The starting design is a 73-residue minibinder against a DUF7831 domain-containing protein from unclassified Caudoviricetes.

Target: MPIAYCHEEYTIDLLDSKFNSWFVFGDNMTRRGYSGQSVIRDCRNAIGVVTKYLPSKSSFAFITDRDLDQILPVIVTDLSKIENKLQRGEMVYWPVKGIGTGRANLKQCAPRLFAYIIEKRDHFFRTYPKLDDEKFHNLF

Starting design: MDPKLRSAFLAAFRALSPEQQRKLRRKFGPRMSKILTQKAAVMQRHSQGRSNESAVEIFRIMLDELLADDDDD

Predicted starting complex, target first:
């Protein structure tokens, strides 16, 4: 039911073993490419959130805060997919290293967008926390 | 969509060899022109004095960089 961090590196086998849970990954506007977190792209239980224009190292493949007006609606839509799953009581994993933190380099390239994504993550964790009832029951 | 930017993209893309065109289409898919045009519009908004010839050169540089990037991501 809740959102939780995934501490494991993403693999297709991981997602297959947890086919009833969703896994968030950093994506790009083409929705193509399989390196890094995107290795899970074709899994039915993967949710991509755009953090780059293109699956490329080219300078213009990066999102900057100058791009916000054009890009934010896409990212808002992607993030809403996550909240829809959580509202339905489905389990969602957020990568412990985050999204936009690797090749997309959002903290440096788009600090306002990065802050927005962090605020949304924090909202999800406040609103849909992982339940730890078994530990609590064991204390009683 | 900006029709001048779309036209400039097509001009730059058509100057590539068929093999280069196939490589870009395979890697980036059918949305490539729209995505690159969106980025180019942002870049032009933050610079002065650009013409359509400058727009074609912007796309040529973009396409050359994308072709040189052998990253399979």

Residues belong to the binder unless marked as the target's. The binder lies mostly across target loops. On helix 3, I35 rests against target M29, T30, Y53 and L54, while K39 forms a salt bridge with target D67. L36 and K39 join M62, E65 and L66 of helix 4 around target F60, and the acidic tail reaches target S56, K57 and R103. All structures and binding outcomes here are computed; none comes from an assay.

## Mutant 1

Would K39H+H46W+M62F+E65K be preferred over the starting design for engaging the target?

Result: No, the starting design is predicted to bind far better. The mutant cannot be placed reliably. Three substitutions alter neighbours of target F60, and histidine probably cannot replace K39's salt bridge, but their effects are inseparable.

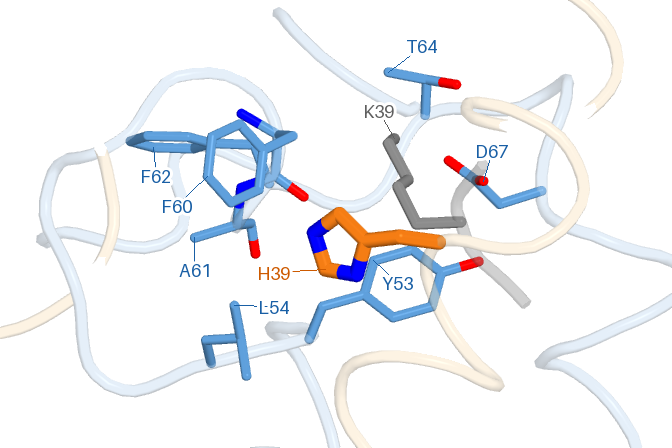
K39H overlaid on the earlier pose near target Y53, F60 and D67, with the old side chain gray, the new orange and target residues blue. In every panel, a dashed line is a polar contact in that particular model; the text goes by what most predictions agree on, which may be fewer bonds.

## Mutant 2

Does P30E+R45F+L66F+D71E disrupt association with the target?

Result: Yes, predicted association weakens. On helix 3, F45 cannot make arginine's hydrogen bond to target Q70. The larger F66 adds contacts with target S56 and S58, while L36 leaves target F60, suggesting that the extra bulk rearranges the packing.

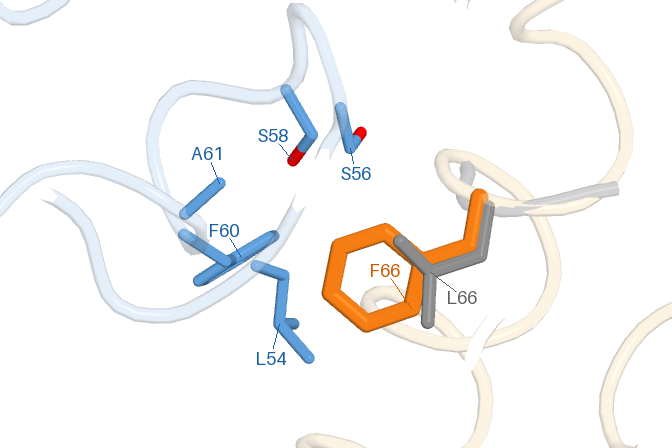
L66F beside target L54, S56, S58 and F60.

## Mutant 3

Is K27R+M62F+D69S+D72E expected to enhance or reduce affinity?

Result: It is expected to reduce it greatly. No dependable bound structure emerges. Phenylalanine may crowd target F60, and D69S removes a tail charge beside target K57; the other two positions had only marginal contacts.

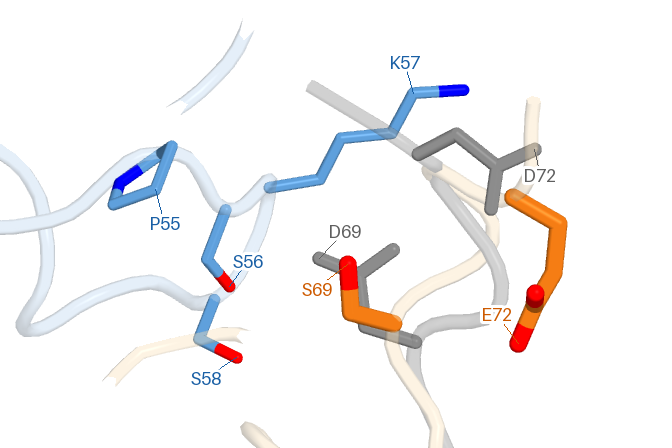
D69S and D72E overlaid on the earlier pose near target P55 to S58.

## Mutant 4

Is D69E tolerated without loss of predicted affinity?

Result: Yes, and predicted affinity even improves. Glutamate keeps the hydrogen bonds to target S56 and the target K57 backbone, and adds bonds to the side chain and backbone of target S58. E65 also bonds to that serine. The extra methylene seems to give useful reach, although D71 loses its salt bridge to target R103. D69E is carried forward as the running best.

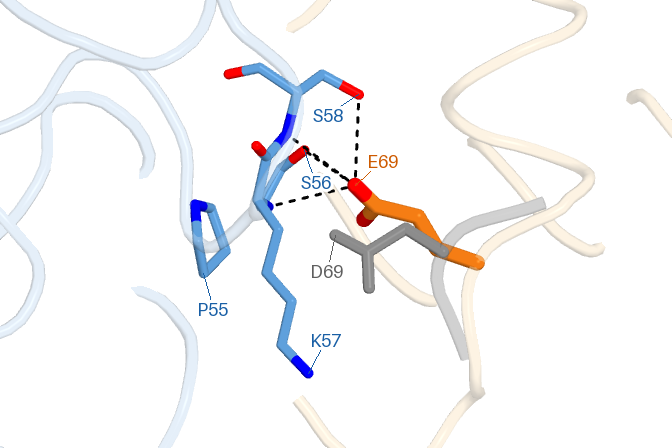
D69E beside target S56, K57 and S58.

## Mutant 5

Would K27W+F28M+R45Y+E69R be preferred over the running best?

Result: No, the running best is predicted to bind much better. R69 still touches target K57 and S58 but loses glutamate's hydrogen bonds, and its charge may repel that lysine. On helix 2, M28 trades target P55 for target F60, while I35 slips off target Y53 and L54.

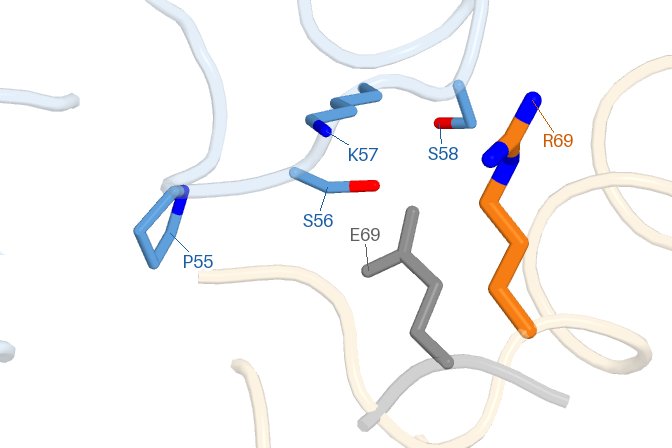
E69R beside target S56, K57 and S58.

## Mutant 6

Does R26S+L36D+H46F+D73P disrupt association?

Result: Yes, severe disruption is predicted. The mutant's placement is uncertain. L36D is a plausible cause, putting a charge where leucine met the ring of target F60, though H46F also alters a contact with target R66.

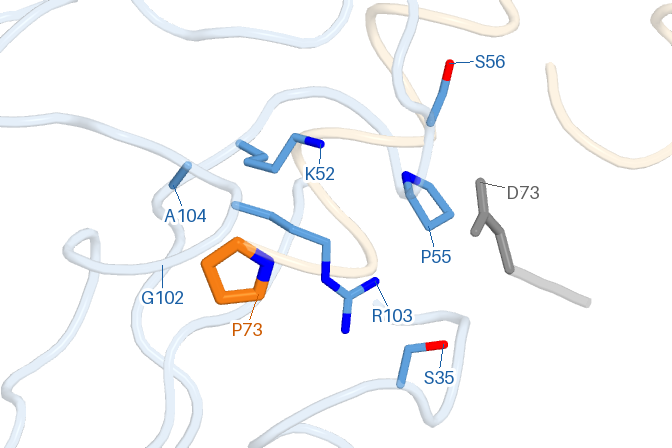
D73P overlaid on the earlier pose near target S35, P55 and R103.

## Mutant 7

Is F28L+R31L+E65K+E69I expected to raise or lower affinity?

Result: It is expected to lower it sharply. No convincing complex forms in the model. Both glutamates that bonded to target S58 are gone, which probably outweighs any relief from removing the like-charge pairing of binder R31 with target R31.

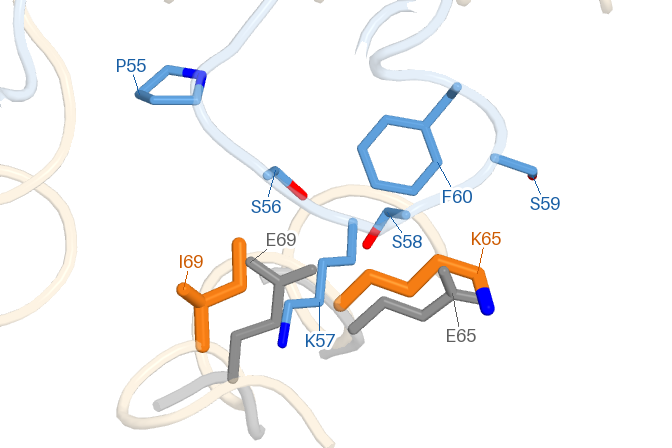
E65K and E69I overlaid on the earlier pose near target S56, S58 and F60.

## Mutant 8

Is I35T tolerated without loss of predicted affinity?

Result: No, much predicted affinity is lost. Isoleucine filled a largely nonpolar patch at target M29, T30, Y53 and L54, and the mutant has no reliable placement. Smaller, more polar threonine may cover that patch too poorly in this sequence background.

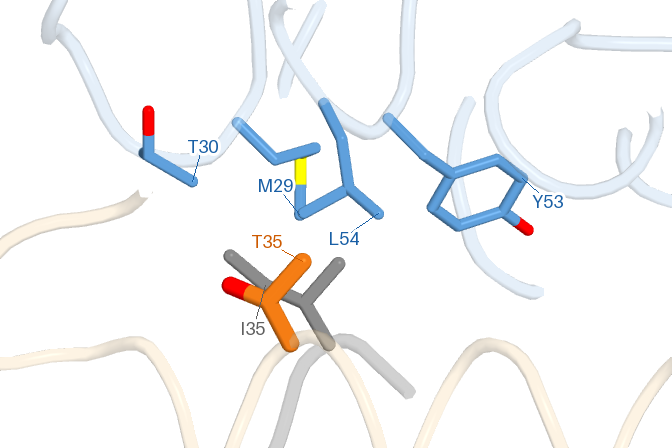
I35T overlaid on the earlier pose near target M29, T30, Y53 and L54.

## Mutant 9

Would R31Q+K39R+V42I+E69R engage the target better than the running best?

Result: No, modelled binding is far weaker. R39 keeps the salt bridge to target D67 but loses lysine's contact with target F60 and its bond to the target F62 backbone. I42 keeps valine's partners. R69 again forfeits the loop hydrogen bonds, so either new arginine could be responsible.

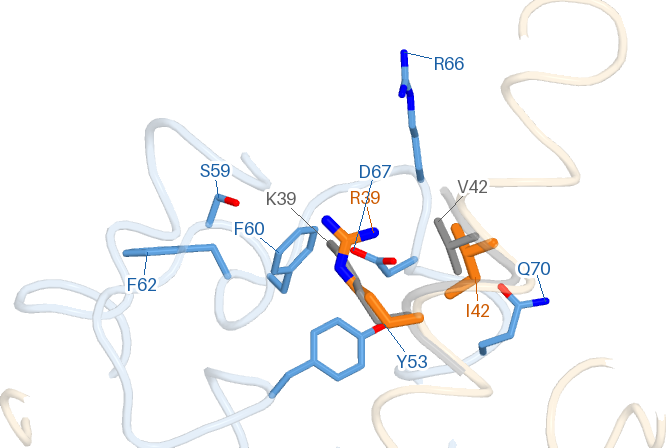
K39R and V42I beside target Y53, R66, D67 and Q70.

## Mutant 10

Does F28Y+R31A+K39N+E69Q disrupt association?

Result: Yes, computed association suffers greatly. Without a trustworthy structure, the cause is a guess: short, neutral asparagine cannot form a salt bridge with target D67, and glutamine removes the charge beside target K57.

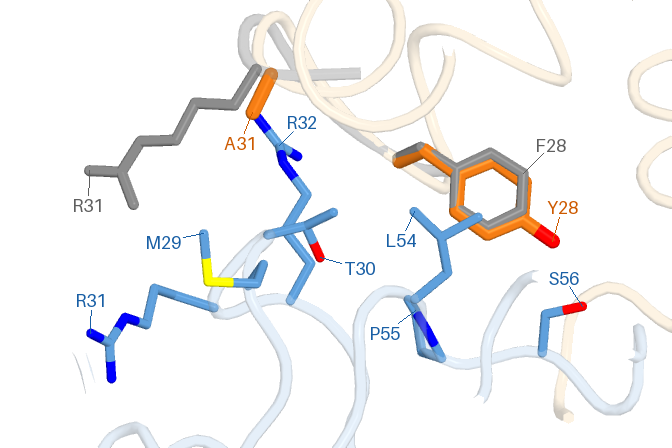
F28Y and R31A near target T30, R31, L54 and P55.

## Mutant 11

Is I35T+Q38L+E53A+D73Y expected to enhance or reduce affinity?

Result: It is expected to enhance it. Where D73 only grazed the surface, Y73 lies against target P55 and R103, with a backbone hydrogen bond to the latter. T35 retains isoleucine's partners, L38 on helix 3 brushes target M29 and Y53, and loop residue A53 makes no lasting contact. Binder R31 settles against target T30 and R31, while E69 loses its bonds to target S58.

Since I35T alone is strongly unfavorable, its companions evidently compensate. Tyrosine's broad ring is a likely contributor, but no mutant isolates it. All four substitutions join D69E in the running best.

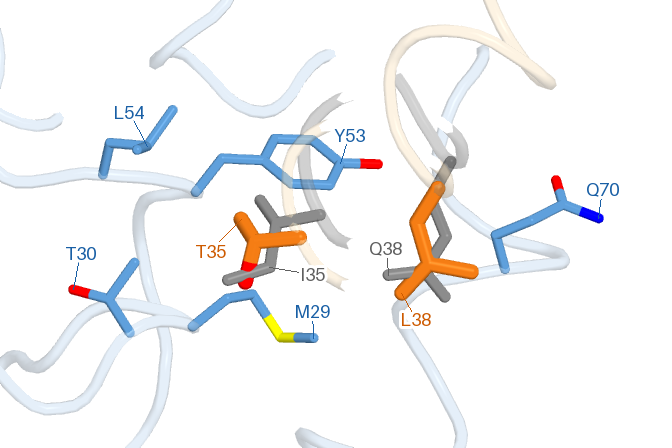
I35T and Q38L beside target M29, T30, Y53 and L54.

## Mutant 12

Is K27W+R31Y+Q48Y+L66Y tolerated without loss of predicted affinity?

Result: No, predicted affinity falls steeply. The binder finds no clear position. Tyrosine rings may fit poorly where R31 met target T30 and R31, or where L66 met target F60.

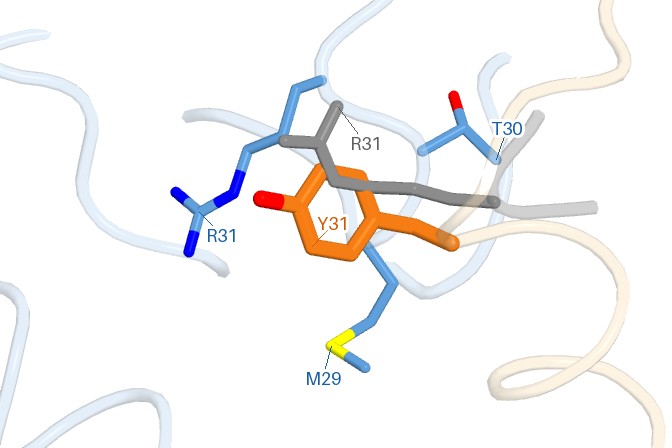
Binder R31Y near target M29, T30 and R31.

## Mutant 13

Would S54D be preferred over the running best?

Result: No, the running best is predicted to bind better. Neither side chain at this loop position holds a target contact, and L66 gains one with target L54. The contacts do not explain the loss.

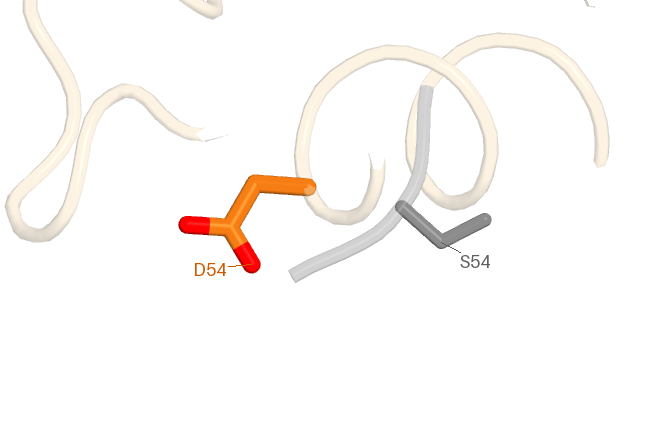
S54D, with the old binder overlaid on the new pose and no target residue close enough to draw.

## Mutant 14

Does E65A disrupt association?

Result: Yes, predicted association is badly disrupted. The complex can no longer be modelled with confidence. Glutamate both hydrogen-bonded to target S58 and leaned on target F60; alanine lacks the polar group for the first role and probably the reach for the second.

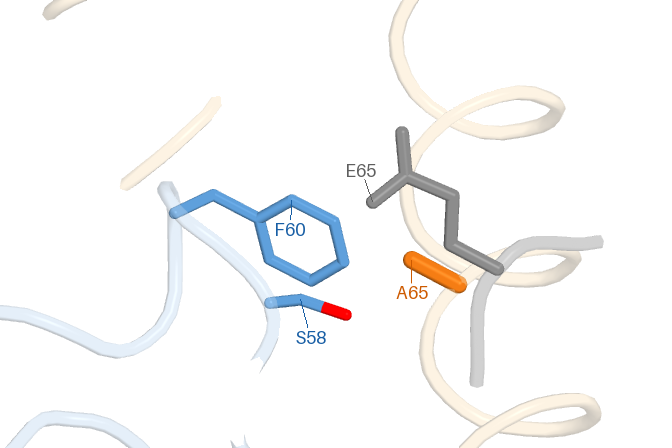
E65A overlaid on the earlier pose near target S58 and F60.

## Mutant 15

Is R26K+K27R+L66F+E69D expected to raise or lower affinity?

Result: It is expected to lower it. K26 keeps the backbone bond to target R32, and R27 adds a bond to the target P55 backbone. However, the shorter D69 loses its bond to the target K57 backbone, and Y73 leaves target P55. As in mutant 2, F66 spreads across the loop while L36 loses target F60.

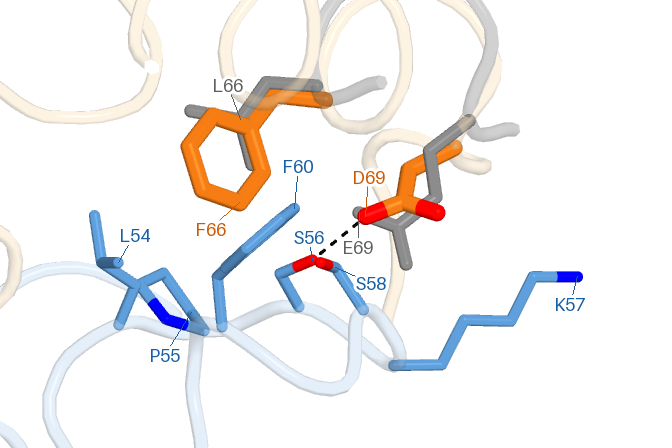
L66F and E69D beside target L54, S56, K57 and F60.

## Mutant 16

Is K27R tolerated without loss of predicted affinity?

Result: Yes, with predicted affinity about unchanged. Lysine on helix 2 only skimmed target R32 and P55, whereas arginine bonds to the target P55 backbone. A bond at the interface edge may merely replace one with water. K27R is not carried forward.

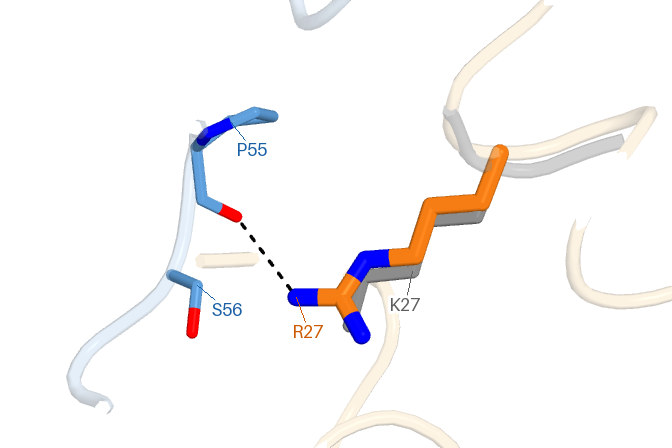
K27R beside target P55 and S56.

## Mutant 17

Would K4M be preferred over the running best?

Result: No; neither is predicted to bind appreciably better. This helix 1 position makes no lasting target contact with either side chain, which probably explains the indifference. The running best stands.

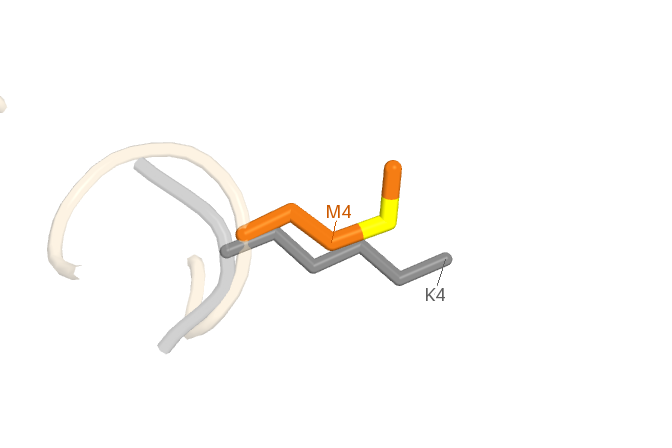
K4M, with no target residue close enough to draw.

## What the target wants

The best design overall carries I35T+Q38L+E53A+D69E+D73Y. It is predicted to bind better than the start, with a confidently modelled interface.

Final design: MDPKLRSAFLAAFRALSPEQQRKLRRKFGPRMSKTLTLKAAVMQRHSQGRSNASAVEIFRIMLDELLAEDDDY

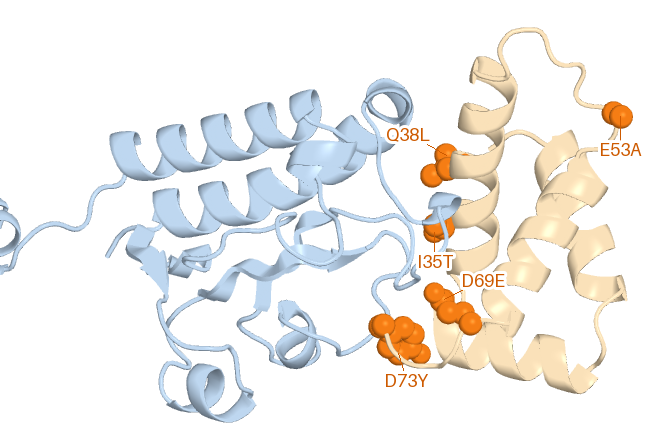
The final complex, with the target pale blue, the binder pale orange and side chains changed from the start as orange spheres.

The predictions favor glutamates at 65 and 69, long enough to hydrogen-bond with the target's S56 to S58 loop. Single substitutions support both choices. Evidence from combined substitutions suggests keeping nonaromatic, hydrophobic L36, M62 and L66 around target F60, lysine at 39 for target D67, and F28 against target L54 and P55. V42, R45 and H46 cover the target helix bearing R66, D67 and Q70.

Position 35 needs to cover the patch around target Y53 and L54. Threonine is favored there only in the company of Q38L+E53A+D73Y, a set that also places an aromatic ring against target P55 and R103.

The predictions disfavor E65A, S54D and I35T alone. Less certainly, because these come only in combinations, they argue against positive charges at 65 or 69, aromatic rings at 62 or 66, an acid at 36, and replacing K39. Added contacts do not by themselves ensure better predicted binding.